Design review of a nanobody against YajD

The target is the putative HNH nuclease YajD from Lactobacillaceae: MSYHSKHRQQVHECGEPLCHAIVPISERYCAKHQSQHEAEWQAKKDAYHKSKLARAIKAQQAKQYDQTERDPESVAFYHSKQWQAVRDYVYARDLATCQSCGNVVQDRKIIDHIIPRRLCSPQEALDSANLWTLCYRCHYRKTKLEQIISQQPSGDNKLKHLGKKWWTKVLKEKKQ

The starting nanobody, numbered sequentially along its chain, is: EVQLVESGGGLVQAGGSLRLSCVASGITVSTALLAWYRQPPGNERDWVATIYGDRTGYADSVKGRFTVSRDNAKNTLYLQMNSLEPEDTATYYCWDLFRRIWGQGTLVTVSS

Folding the sequences together gives this model.
Amino acid sequence: MSYHSKHRQQVHECGEPLCHAIVPISERYCAKHQSQHEAEWQAKKDAYHKSKLARAIKAQQAKQYDQTERDPESVAFYHSKQWQAVRDYVYARDLATCQSCGNVVQDRKIIDHIIPRRLCSPQEALDSANLWTLCYRCHYRKTKLEQIISQQPSGDNKLKHLGKKWWTKVLKEKKQ
Amino acid sequence: EVQLVESGGGLVQAGGSLRLSCVASGITVSTALLAWYRQPPGNERDWVATIYGDRTGYADSVKGRFTVSRDNAKNTLYLQMNSLEPEDTATYYCWDLFRRIWGQGTLVTVSS
């Protein structure tokens, strides 16, 4: 075979289990299994993207069901160019990482007000020192805890004094 | 118009080092939020490292062995991989988190 006349290169078996085809050391799979792996890889990428999008849509729908997203003033704020600029800055500052649990947040930019926006001056609402990136789960739990605290006597005043350190501790204990 | 092109993959022995490159066009790496991901054969894609400005973050499995960096003059993102192990075998992808654009990937195979 003329292929063997240049046989100074090392060869190995195809990397697919139970396949014994011989390929050059520079290749991981034989032609058959290379094609199969490329197809499986593309299908997994497509399924992952569909699953990721479906989770993001469900999370957005649940958030919109919360009363704060129905307020016209809130809608105007979150669509403003000023908010979008600071949101993107904070997301990048935080390396797209939930500042509570450490998980990467790549489906949707969730930027949370440490002191809730309704308790902020216009300047505080856009202050990056009062903003951090949270994953959906940590954001949801913080929102529920804010509601509980707000119902206590002087609850809103308490919320104004709960900083990033306190929230990080409380949200990390969510398994309990 | 925006493209990320990875290179530098190949076969390397365990304990060795390799530097991956991601050349960007249509974006400026010095102001972009960029990450390295990897997908081992038959497994899900895993986050490896992220860089923004002078800030970097790493997955626990690569801390101390991998370093993400960039060369702004070449508009290129790098991943320096040291002390490579067979578990590091994967296709490595460069990812723009804002634009949600993948590169095409570069294969790294670590053999013992």

All structures and binding outcomes here are computed predictions, and none has been measured.

The first mutant is R55W/W95T. The binder's Arg55, in CDR2, lies against target Arg93 and Leu95, while its Trp95, in CDR3, grazes target Gln106. Under R55W/W95T, predicted binding is far worse, and the starting design stays. The mutant cannot be placed reliably on the target, so its contacts are unknown. A bulky ring at 55, the loss of one at 95, or both could be responsible.

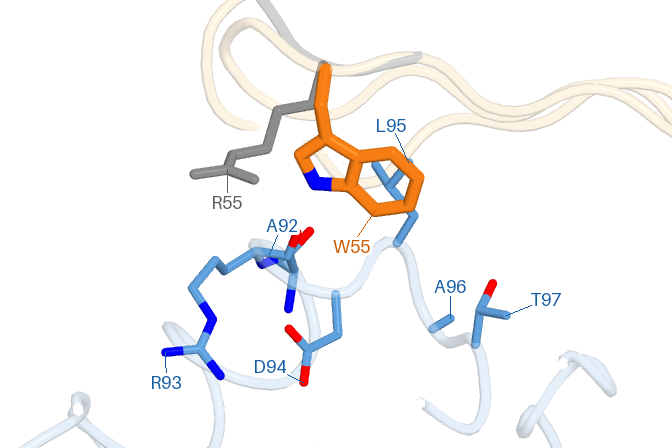
R55W is overlaid on the earlier pose, with the old side chain gray, the new one orange and target residues, including Arg93 and Leu95, blue. Throughout, dashed lines are the polar contacts of just the one model drawn; the text goes by what most predictions agree on, which may be fewer bonds.

F98G removes a CDR3 ring that rests on Asp88, Tyr91 and Ala92 of a target helix and on Lys109 of a target loop. The way I see it, F98G is a large loss for modelled binding, and it is dropped. No dependable complex emerges. The ring probably anchors the binder on the helix, and glycine may also loosen CDR3.

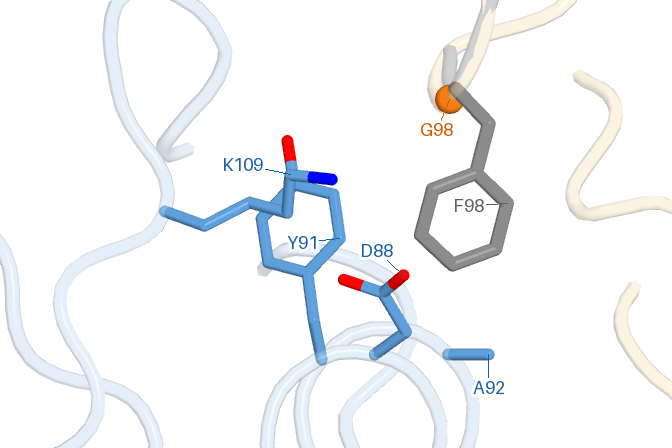
F98G is overlaid on the earlier pose beside target Asp88, Tyr91, Ala92 and Lys109.

I51V/G57K changes Ile51 and Gly57 in CDR2, both of which only brush target Leu95. After these edits, the predicted affinity is higher, and this becomes the best design so far. The binder shifts, with Val51 still marginal and Lys57 now lying against target Thr97. The long lysine side chain plausibly adds surface that glycine cannot offer, though neither edit is tested alone.

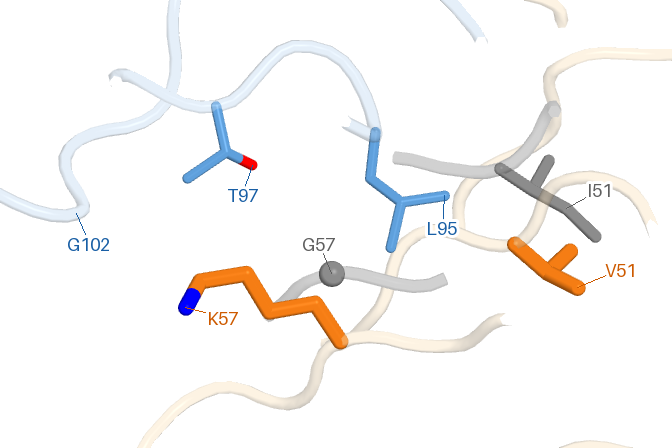
I51V/G57K is shown with target Leu95, Thr97 and Gly102.

L33P/Y52K replaces CDR1 Leu33, now nestled against target Tyr91, Ala92 and Leu95, and CDR2 Tyr52, which covers target Ala92. Relative to the best design so far, the computed affinity is sharply lowered, and neither edit is kept. The model finds no convincing placement. Proline may distort CDR1, and lysine brings a charge to a nonpolar contact.

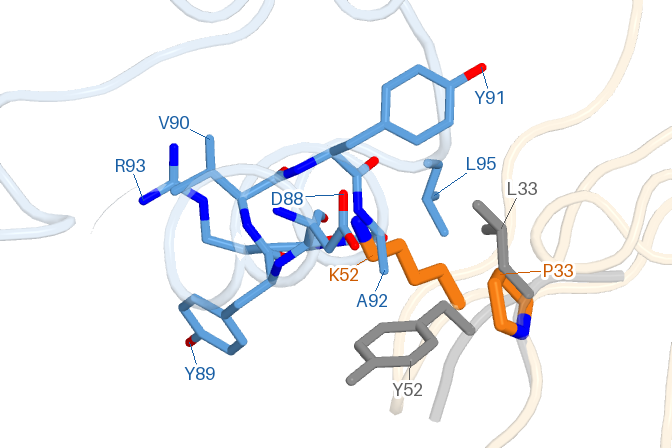
L33P/Y52K is overlaid on the earlier pose near target Tyr91, Ala92 and Leu95.

L33K/F98N alters the binder's Leu33 and Phe98, whose contacts overlap at target Tyr91 and Ala92. Under this pair, binding is predicted to be far worse, so the mutant is set aside. Its position on the target is uncertain. Polar side chains are likely poor partners for this hydrophobic face of the helix, since burying them costs their interactions with water.

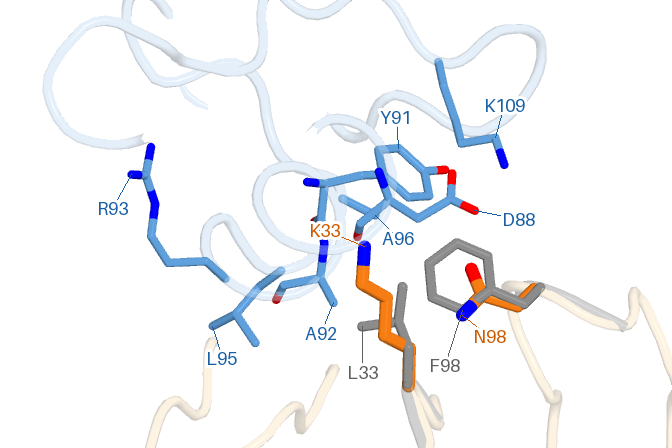
L33K/F98N is overlaid on the earlier pose near target Asp88, Tyr91, Ala92 and Leu95.

K57G/F98L restores glycine where the binder's Lys57 meets target Thr97, and puts leucine where its Phe98 spans target Asp88, Tyr91, Ala92 and Lys109. I read this as a loss for predicted binding, and it is not carried forward. In a shifted pose, Gly57 only skims target Leu95, while Leu98 keeps target Asp88 and Tyr91 but misses Ala92 and Lys109. Reduced coverage at either site could explain the decline.

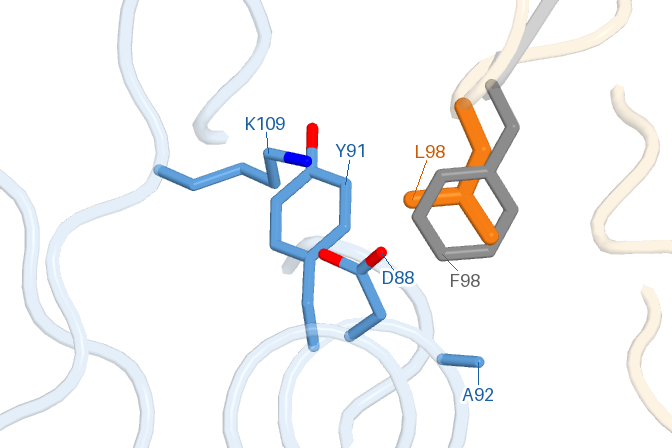
F98L is shown with target Asp88, Tyr91, Ala92 and Lys109.

Y52F/R55Y edits CDR2, where Tyr52 sits on target Ala92, and Arg55 hydrogen-bonds to the backbone of target Arg93 while leaning on target Leu95. After Y52F/R55Y, the expected affinity is much lower, and the edits are discarded. No trustworthy pose results. Tyrosine at 55 may be unable to make the backbone bond, although the missing hydroxyl at 52 could also matter.

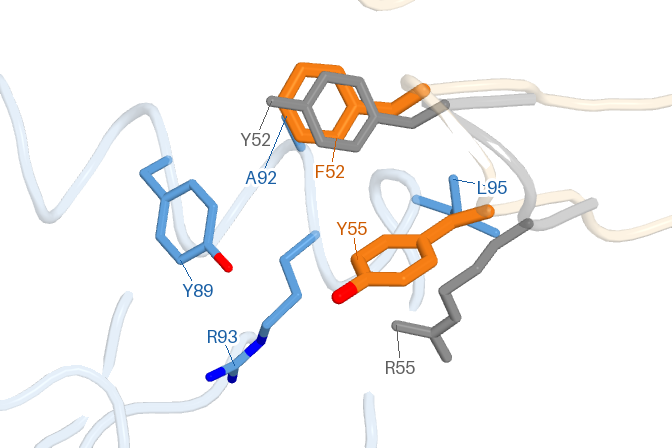
Y52F/R55Y is shown with target Tyr89, Ala92, Arg93 and Leu95.

Consider K57V/L97Q. The binder's Lys57 contacts target Thr97, and its Leu97, in CDR3, just reaches target Tyr91 and Ala96. Relative to the best design so far, the modelled affinity is greatly lowered, and the mutant is dropped. Its contacts cannot be assigned with confidence. Valine may lack the reach of lysine, and glutamine may be too polar for the surface facing position 97.

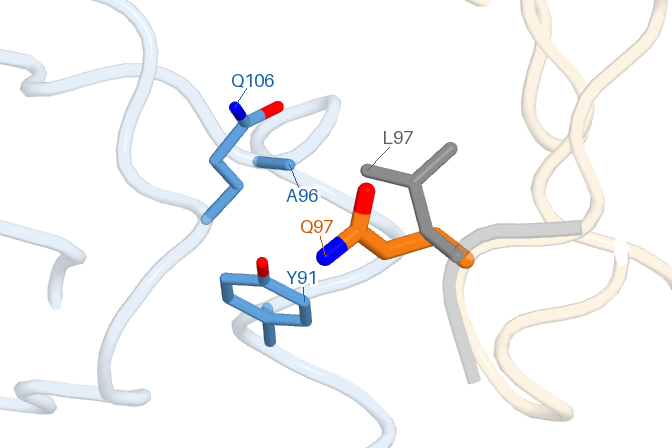
L97Q is overlaid on the earlier pose beside target Tyr91, Ala96 and Gln106.

L33F/Y52F puts phenylalanine in place of the binder's Leu33, which meets target Tyr91, Ala92 and Leu95, and its Tyr52, which meets Ala92. Under these edits, computed binding is worse, and neither is retained. Both new rings keep the old partners, but the binder moves. Its Phe98 loses target Tyr91, and its Arg100 loses a hydrogen bond to the backbone of target Gln106. Extra bulk at 33 may push CDR3 out of position, though the edit at 52 cannot be excluded.

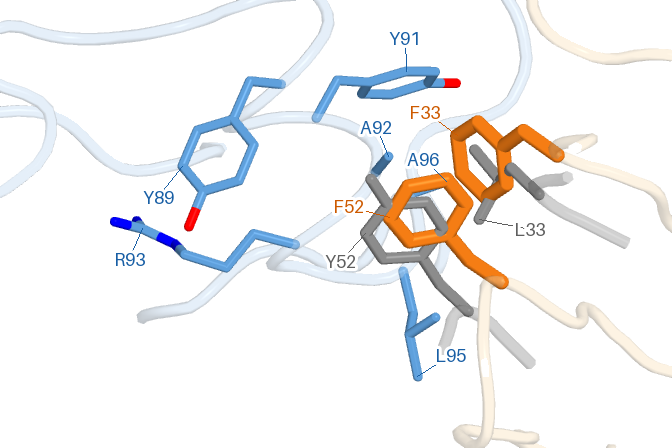
L33F/Y52F is shown with target Tyr91, Ala92, Arg93 and Leu95.

T56S trims a methyl group from CDR2 Thr56, which has only glancing contact with target Leu95. As I see it, this is essentially a non-event for predicted binding, and Thr56 stays. The pose shifts, but serine is just as peripheral, suggesting that the methyl contributes little.

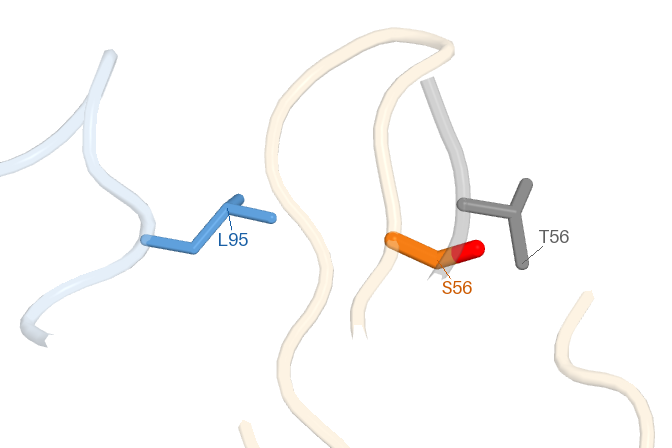
T56S is shown beside target Leu95.

T50W/K57S changes CDR2 Thr50, which sits against target Leu95, and Lys57, which sits against target Thr97. After this pair, the predicted affinity is far lower, and the best design so far stands. No reliable arrangement is found. Tryptophan may crowd target Leu95, while serine is probably too short to replace the lysine contact.

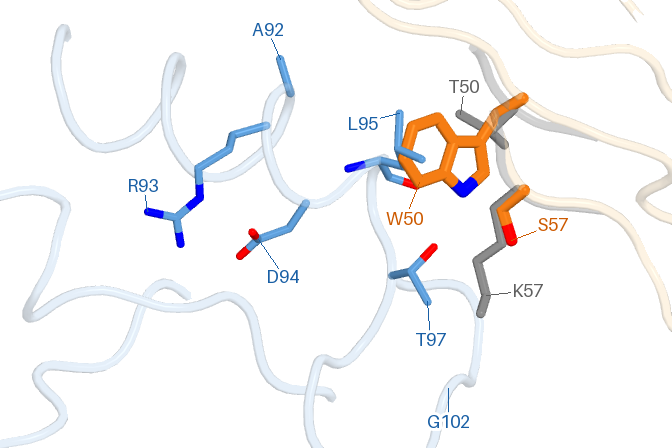
T50W/K57S is overlaid on the earlier pose near target Leu95, Thr97 and Gly102.

Consider L33A/R55G. The binder's Leu33 touches target Tyr91, Ala92 and Leu95, and its Arg55 engages target Leu95 and the Arg93 backbone. Against the best design so far, the computed affinity is steeply lowered, so both edits are left behind. The complex is too uncertain to interpret, but shortening both side chains presumably strips away much of the packing around target Leu95.

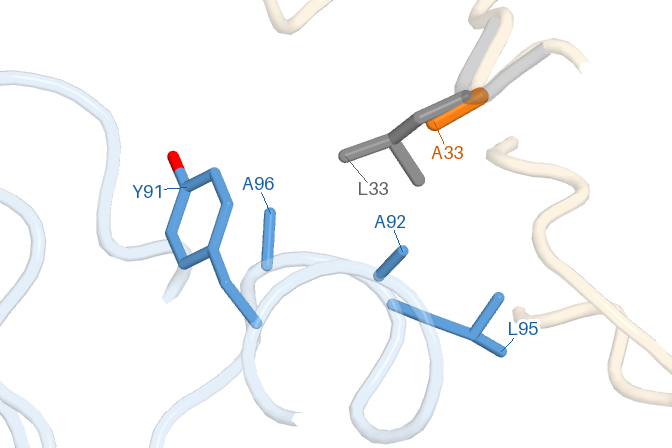
L33A is overlaid on the earlier pose beside target Tyr91, Ala92, Leu95 and Ala96.

R55K/L97Y replaces the binder's Arg55, with its contacts to target Leu95 and the Arg93 backbone, and its Leu97, at the fringe of target Tyr91 and Ala96. Under R55K/L97Y, predicted binding is far better, and both edits are carried forward. Lys55 preserves the arginine's contacts, while Tyr97 settles against target Tyr91, Ala96, Val104 and Gln106. As the pose shifts, the binder's Trp95 closes onto target Gln106, and its Arg100 gains packing and a salt bridge with target Asp107. The ring at 97 plausibly fills space that leucine leaves open, although the lysine may share the credit.

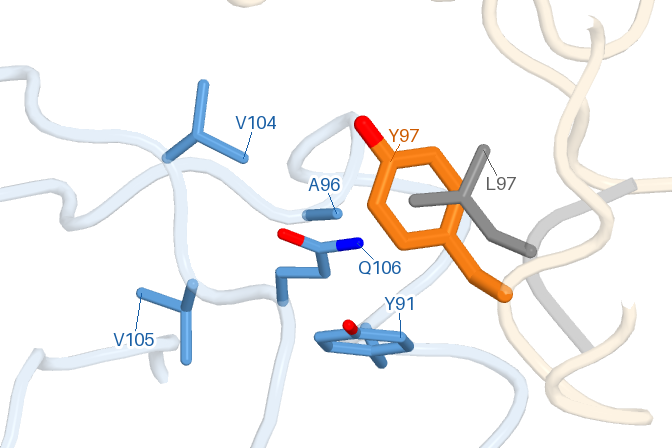
L97Y is shown with target Tyr91, Ala96, Val104 and Gln106.

Y97F removes the hydroxyl from the binder's new Tyr97, which lies among target Tyr91, Ala96, Val104 and Gln106. To my eye, Y97F is a gain for modelled binding, and it joins the best design so far. Phe97 keeps the same partners in an adjusted pose, while the salt bridge from binder Arg100 to target Asp107 disappears. The contacts alone do not explain the gain. A largely nonpolar site may prefer a ring with no hydroxyl to bury, which would also fit the glutamine result.

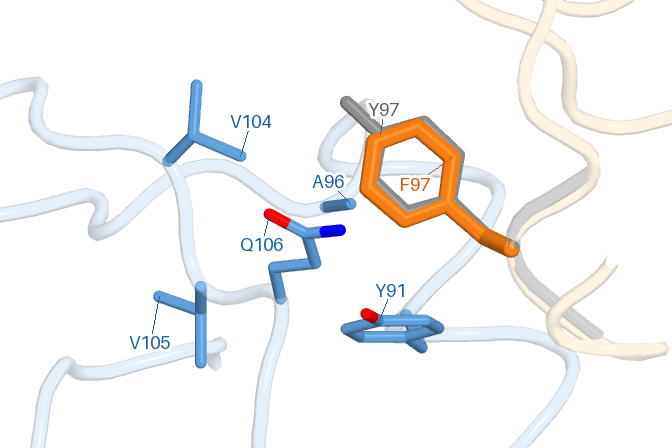
Y97F is shown with the old binder overlaid on the new pose, among target Tyr91, Ala96, Val104 and Gln106.

K55Y/W95T changes the binder's Lys55, which bonds to the target's Arg93 backbone and rests on its Leu95, and the binder's Trp95, which lies against target Gln106. After K55Y/W95T, the expected affinity is far lower, and the mutant is dropped. In a shifted pose, Tyr55 still meets target Leu95 but lacks the hydrogen bond, and Thr95 makes no consistent contact. Either loss could account for the result.

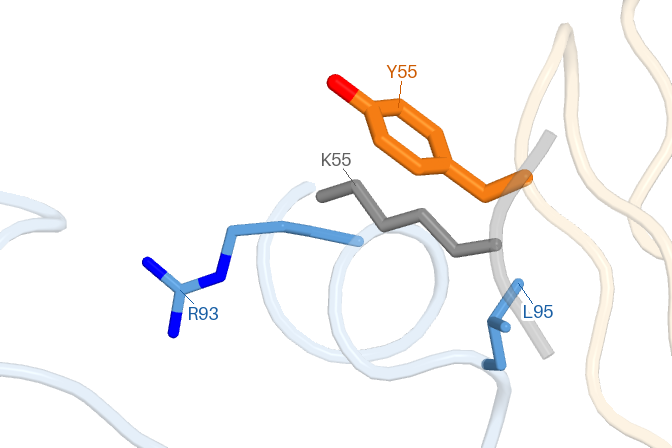
K55Y is shown with target Arg93 and Leu95.

The best design overall carries I51V/R55K/G57K/L97F. It is predicted to bind far better than the start, with a confidently modelled interface. Its sequence is: EVQLVESGGGLVQAGGSLRLSCVASGITVSTALLAWYRQPPGNERDWVATVYGDKTKYADSVKGRFTVSRDNAKNTLYLQMNSLEPEDTATYYCWDFFRRIWGQGTLVTVSS

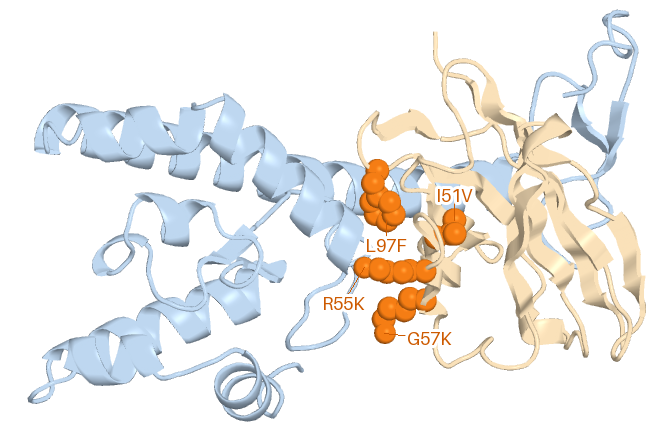
The final complex is shown with the target pale blue, the binder pale orange and the side chains of I51V/R55K/G57K/L97F as orange spheres.

The predictions favor a binder that covers the target's Tyr91, Ala92 and Leu95 with well-fitted, largely nonpolar side chains. In CDR3 they favor phenylalanine at 98, across the target helix, and at 97, between that helix and the loop bearing target Ala96, Val104 and Gln106. Single edits support Phe98 over glycine and Phe97 over tyrosine. The binder's Leu33, Thr50 and Tyr52 complete the patch, though the evidence for them comes from paired edits.

Around this core, the models favor lysine or arginine at binder position 55 to reach the target's Arg93 backbone, and lysine at 57 to reach target Thr97. The binder's Trp95 and Arg100 engage target Gln106, as does framework Tyr37, while framework Trp47 covers target Val104. Of these, only Trp95 is ever edited, and never alone. Position 56 accepts serine or threonine. The predictions argue against small or polar residues at 33 and 98, proline at 33, glutamine at 97, threonine at 95, and aromatic rings at 33, 50 and 55, with the caution that most of these warnings rest on mutants carrying a second edit.